# Tuning a minibinder against a Microbulbifer tail protein

The target is a tail protein from Microbulbifer, or possibly one domain of it.

Target sequence: MAGRKLQAIFSHLRSANLVADTKIESFMDDVKVEACSKDLGNGIRVSRVEYRAEIIIEEFIGDSAFVFALVTTWLMEHDSERHHDRVAEPTIEVTPVDKKSVDIEISIPFFESVDLVPDDNGPINYLGENWAVAVVPIDEPNQVAVGDNKDLPTDAPYPNAN

Starting binder: SKILKPGEVFVSLIIRKGDEEKTFGFLVPQKEEITVEELMQIVLKKAKKRKFLKKGETYDLEFFFYQNDKLVGKKPIKNITVN

The site centres on a target strand, E25 to D29, whose backbone pairs with the binder's second strand. Nearby lie the target's N-terminus, its helical residues Q7, F10 and R14, and its strand residues I56 and E58.

All structures and binding effects here are computed predictions, not measurements. Each variant is made from and compared with the current lead, initially the starting binder. Swaps always name binder residues.

## L27E + D69R

Binder L27, on the pairing strand, rests against target Q7 and F10 and hydrogen-bonds through its backbone to S26. Binder loop residue D69 grazes target R4. What do glutamate and arginine do in their places?

Prediction: The variant ranks lower and cannot be placed reliably. A charge beside target F10 may be costly, but either swap could be responsible.

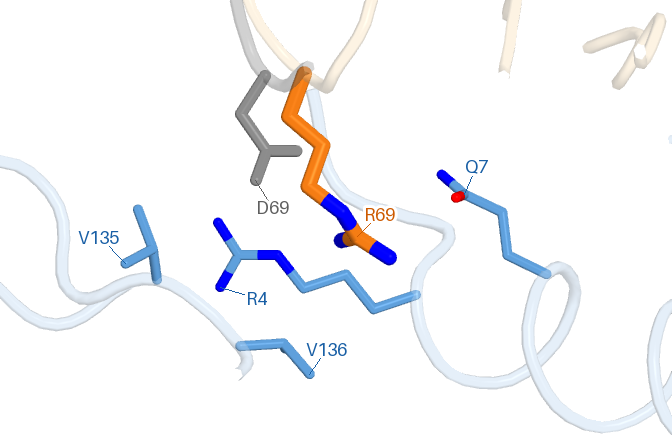
D69R laid onto the earlier pose, with the old side chain gray, the new one orange and target R4, Q7, V135 and V136 blue. Here and below, any dashes link polar atoms that lie close in one sampled model; a bond that most other predictions lack is treated as absent in the text.

## R50H

R50, on the binder's helix, forms a salt bridge with target E25 and leans on F27 and I56. How does histidine compare?

Prediction: Predicted affinity is about the same, and the current lead stays. Histidine hydrogen-bonds to target E25 and contacts E25 and F27, which may make up for the lost salt bridge.

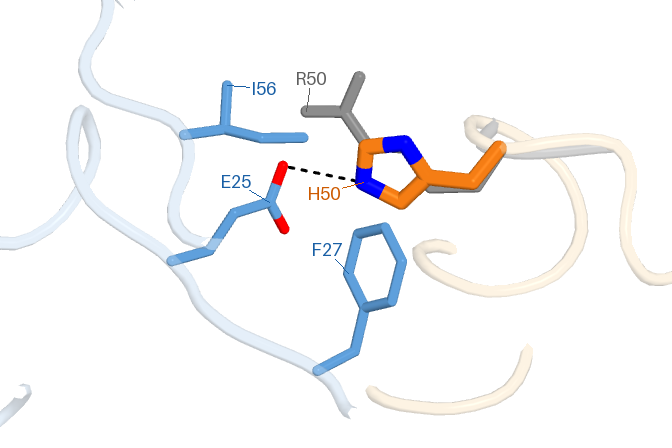
R50H with target E25, F27 and I56, the old binder laid onto the new pose.

## F52K

Binder loop residue F52 lies against target F27. What happens when lysine replaces the ring?

Prediction: The variant ranks about level and is not kept. Lysine forms a salt bridge with target D29, apparently an even trade for aromatic packing.

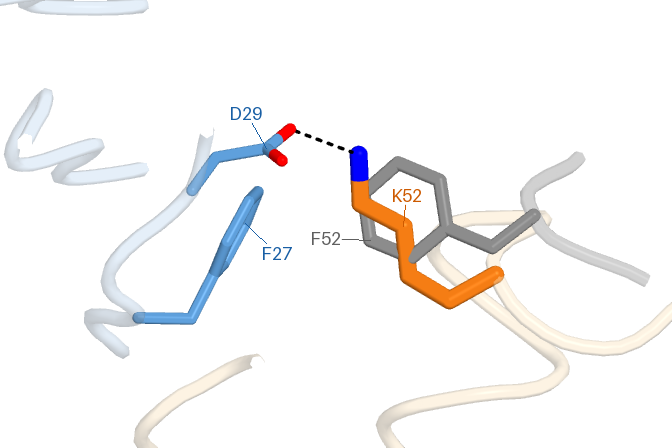
F52K with target F27 and D29.

## E8D + L27M

E8, on the binder's first strand, only brushes target Q7 and F10, while binder L27 packs against both. What follows from a shorter acid and a more flexible nonpolar chain?

Prediction: This variant is predicted to bind more tightly and becomes the current lead. Binder D8 forms a salt bridge with target R14, binder M27 keeps leucine's contacts, and binder F10 now meets target Q7. Charge pairing or a better fit could explain the gain; neither swap is isolated.

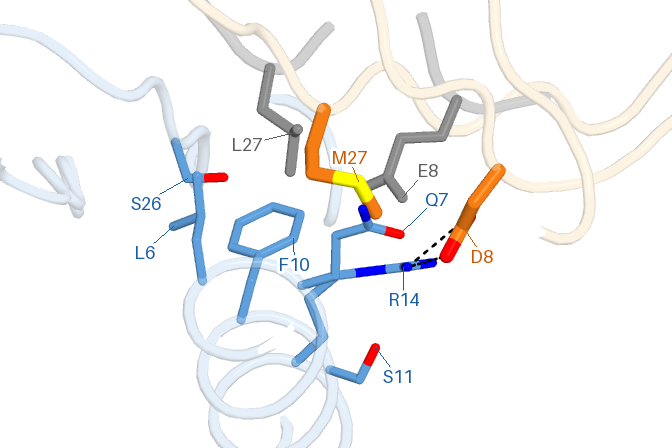
E8D + L27M with target Q7, F10, R14 and S26.

## F10L + K70P

Binder F10, on the first strand, contacts target Q7 and M28. Binder K70, on the fourth, has no lasting target contact. How do leucine and proline fare?

Prediction: The pair ranks higher, and both swaps carry forward. Binder L10 nestles against target M1 and M28. Binder D8 trades target R14 for a hydrogen bond and packing with Q7, binder R50 gains a salt bridge to target E58, and binder T23 leaves target V31. The smaller leucine may let the interface settle, though the credit cannot be divided.

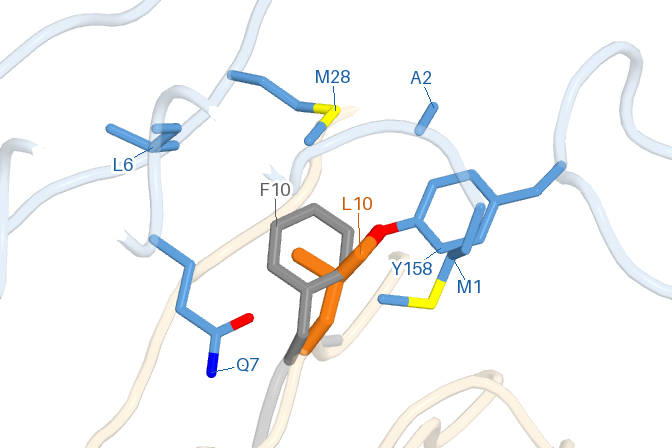
F10L with target M1, Q7 and M28.

## R50S + K74S

Binder R50 now pairs with target E25 and E58 while covering F27 and I56. Binder K74, on the fourth strand, has no consistent target partner. What if both become serine?

Prediction: Predicted affinity is far lower, with no dependable pose. Serine is probably too short to replace R50, although K74S may contribute.

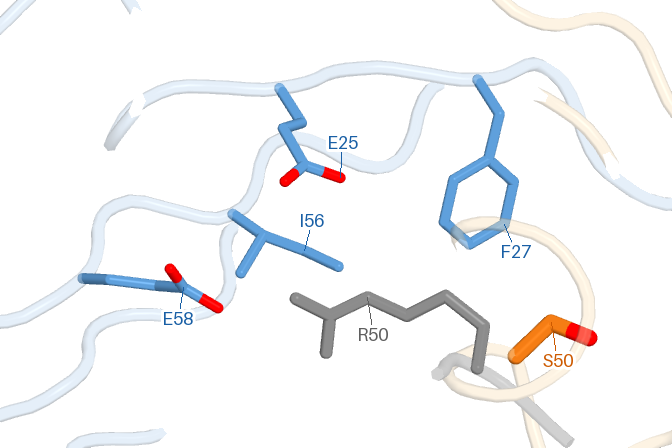
R50S with target E25, F27, I56 and E58.

## F26L + R50Q

Binder F26, on the pairing strand, touches target F27, as does binder R50 alongside its salt bridges. How do leucine and glutamine compare?

Prediction: The variant ranks far lower, and its placement is uncertain. Removing a ring and a positive charge may weaken the cluster around target F27, but their separate costs are unknown.

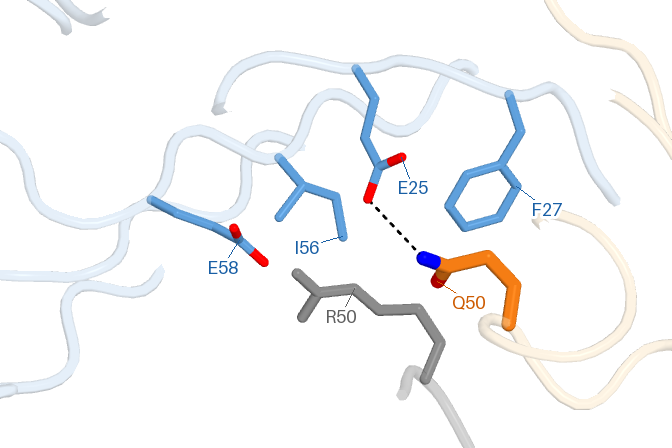
R50Q with target E25, F27, I56 and E58.

## D8F + R50E

Binder D8 hydrogen-bonds to target Q7, and binder R50 engages target E25 and E58. What comes of a ring at the first position and an acid at the second?

Prediction: This variant is predicted to bind far more weakly, and no clear pose emerges. Repulsion from the target's glutamates is a likely cause, leaving the effect of D8F unresolved.

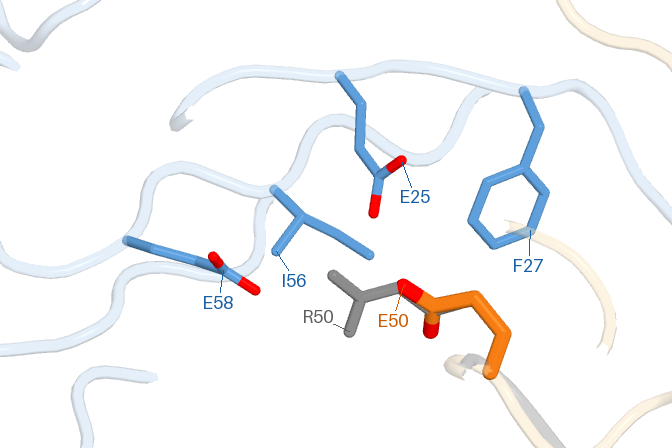
R50E laid onto the earlier pose, with target E25, F27, I56 and E58.

## M27Q + F64Y

Binder M27 sits against target Q7 and F10, and binder F64, on the third strand, against target P157. What does added polarity do?

Prediction: The variant ranks far lower, without a trustworthy pose. As with L27E, a polar group may suit target F10 poorly, but neither swap at binder position 27 is tested alone.

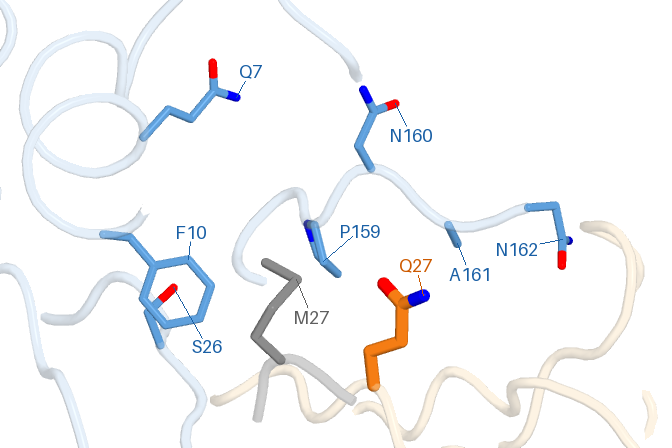
M27Q with target Q7, F10 and S26.

## L10D + S12A

On the binder's first strand, L10 contacts target M1 and M28, and binder S12 contacts target P157. How do aspartate and alanine fare?

Prediction: Predicted affinity is much lower, and the binding geometry is unresolved. Burying a charge between methionines is plausibly the larger cost, though losing serine's hydroxyl could matter.

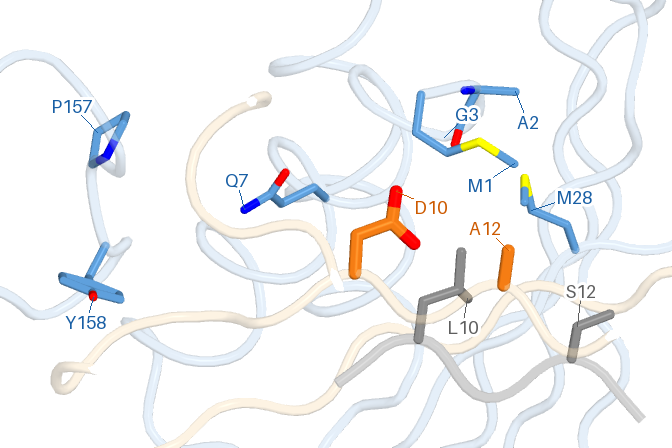
L10D + S12A with target M1, M28 and P157.

## D69Q

Binder D69 now rests against target M1. What happens with a longer, neutral glutamine?

Prediction: The variant ranks far lower and has no reliable placement. The modest contact with target M1 does not explain so large a drop.

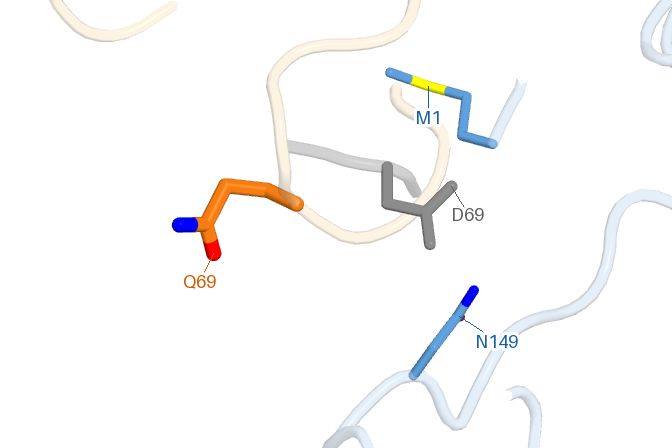
D69Q laid onto the earlier pose, with target M1 and N149.

## K49P + Y66M

Binder K49, in the helix, forms a salt bridge with target E58. Binder Y66, on the third strand, touches target M1, A156 and P157. What do proline and methionine bring?

Prediction: The pair is predicted to bind much more weakly, with no convincing pose. Proline removes the charge and may distort the helix, while methionine lacks tyrosine's broad ring. Either could account for the loss.

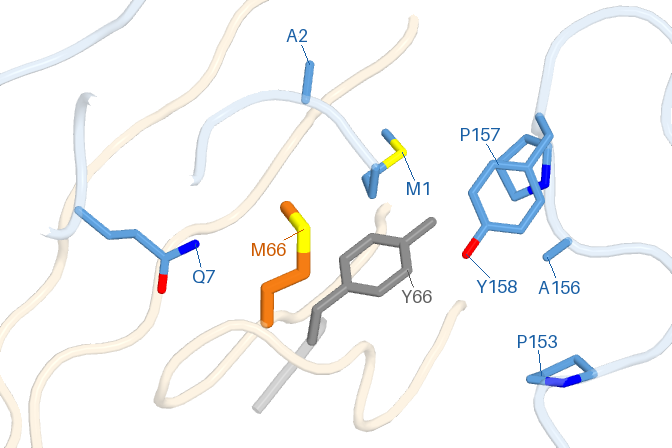
Y66M with target M1, A156 and P157.

## D8Y

Binder D8 still touches and hydrogen-bonds to target Q7. How does a much larger tyrosine compare?

Prediction: Predicted affinity is higher, making this the current lead. The pose shifts, and tyrosine lies across target Q7, F10 and S11 while hydrogen-bonding to R14. Binder M27 gains target L6, and binder Y66 loses target A156. The ring probably helps by covering more of the helix while retaining a polar tip.

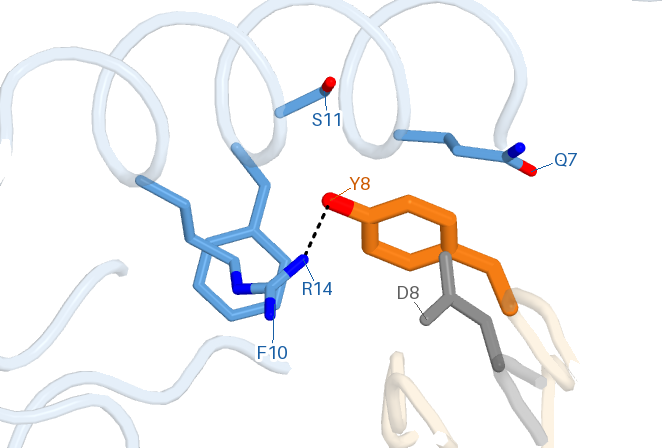
D8Y with target Q7, F10, S11 and R14.

## P70K

Binder P70 only skims target D148. What happens when the original lysine returns?

Prediction: The variant ranks higher and becomes the current lead. The pose moves, but lysine finds no steady partner, so contacts do not explain the gain. Lysine may suit a strand better than proline, which hints that F10L drove the earlier joint improvement.

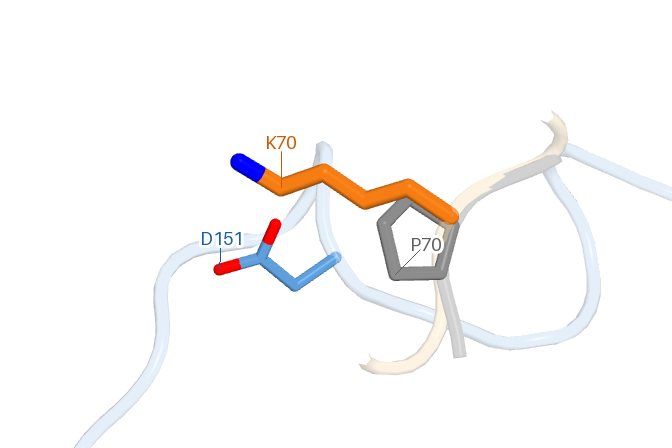
P70K with target D151, the old binder laid onto the new pose.

## D69Q, with Y8 and K70 in place

Binder D69 still contacts target M1. What does glutamine do in this background?

Prediction: This time the variant ranks about the same, and the current lead keeps D69. Glutamine lightly brushes target V136 and I138, and binder Y8 adds packing against target R14. The cost of a swap evidently can depend on the rest of the binder.

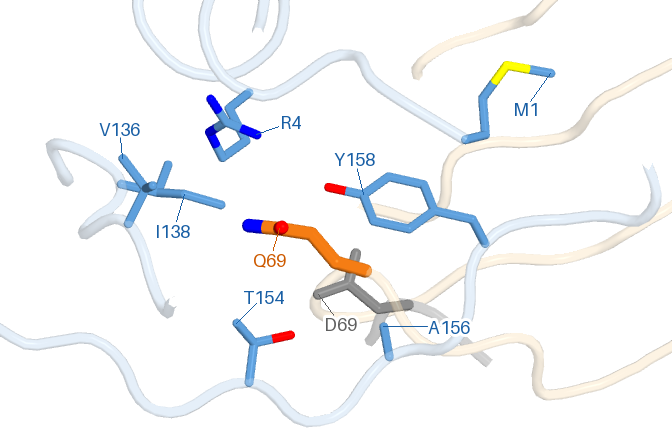
D69Q with target M1, V136 and I138.

## Y8Q + K70A

Binder Y8 spans target Q7, F10, S11 and R14, while binder K70 makes no persistent contact. How do glutamine and alanine fare?

Prediction: Predicted affinity is far lower. In a shifted pose, glutamine retains only packing with target Q7. Losing the ring's coverage and the hydrogen bond is the likely reason, though K70A may share the blame.

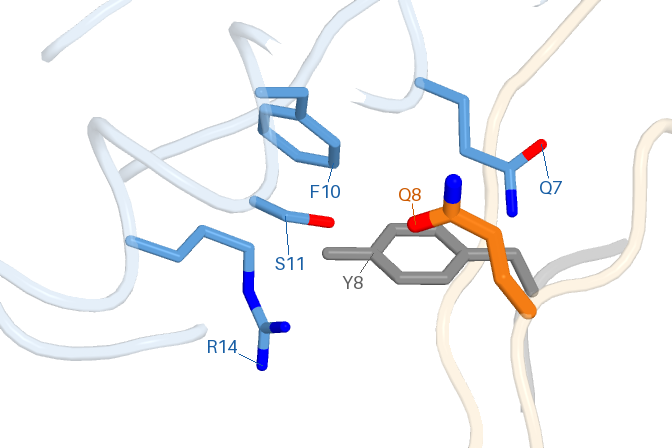
Y8Q with target Q7, F10, S11 and R14.

## F52Y

Binder F52 remains against target F27. What does adding a hydroxyl do?

Prediction: The variant ranks far lower and cannot be positioned with confidence. Since lysine is tolerated here in the starting binder, polarity alone is a poor explanation. The rigid ring might hold its hydroxyl in an awkward spot, but no contact confirms this.

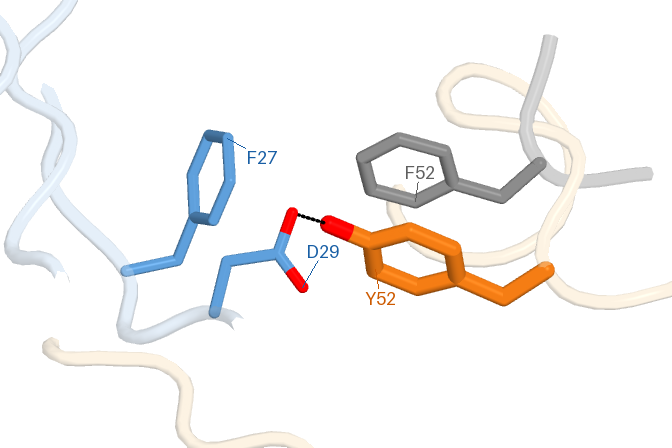
F52Y with target F27 and D29.

## What this target wants

The best design is the current lead after P70K. It differs from the start by E8Y + F10L + L27M and ranks far higher, with a confidently predicted interface.

Final binder: SKILKPGYVLVSLIIRKGDEEKTFGFMVPQKEEITVEELMQIVLKKAKKRKFLKKGETYDLEFFFYQNDKLVGKKPIKNITVN

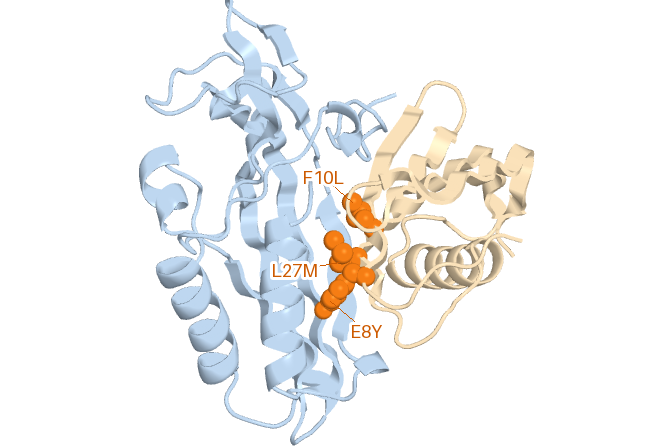
The final complex, with the target pale blue, the binder pale orange and side chains that differ from the start as orange spheres.

The predictions favor backbone pairing of binder G25 and M27 with target M28 and S26. Facing the target's helix, they favor tyrosine at binder position 8 and a nonpolar chain such as methionine at 27, with leucine at binder position 10 against target M28.

Binder F24, F26 and F52 gather around target F27, while binder F64 and Y66 cover target P157. The acidic target residues E25 and E58 are matched by positive binder residues K46, K49 and R50. In the starting binder, histidine at 50 or lysine at 52 is tolerated without gain.

The predictions argue against F52Y and show D69Q to be neutral at best. Less certainly, because the evidence comes from paired swaps, they disfavor serine, glutamine or glutamate at binder position 50, polar side chains at 10 and 27, glutamine at 8 and proline in the helix. At binder position 70 they prefer lysine to proline, even without a steady target contact.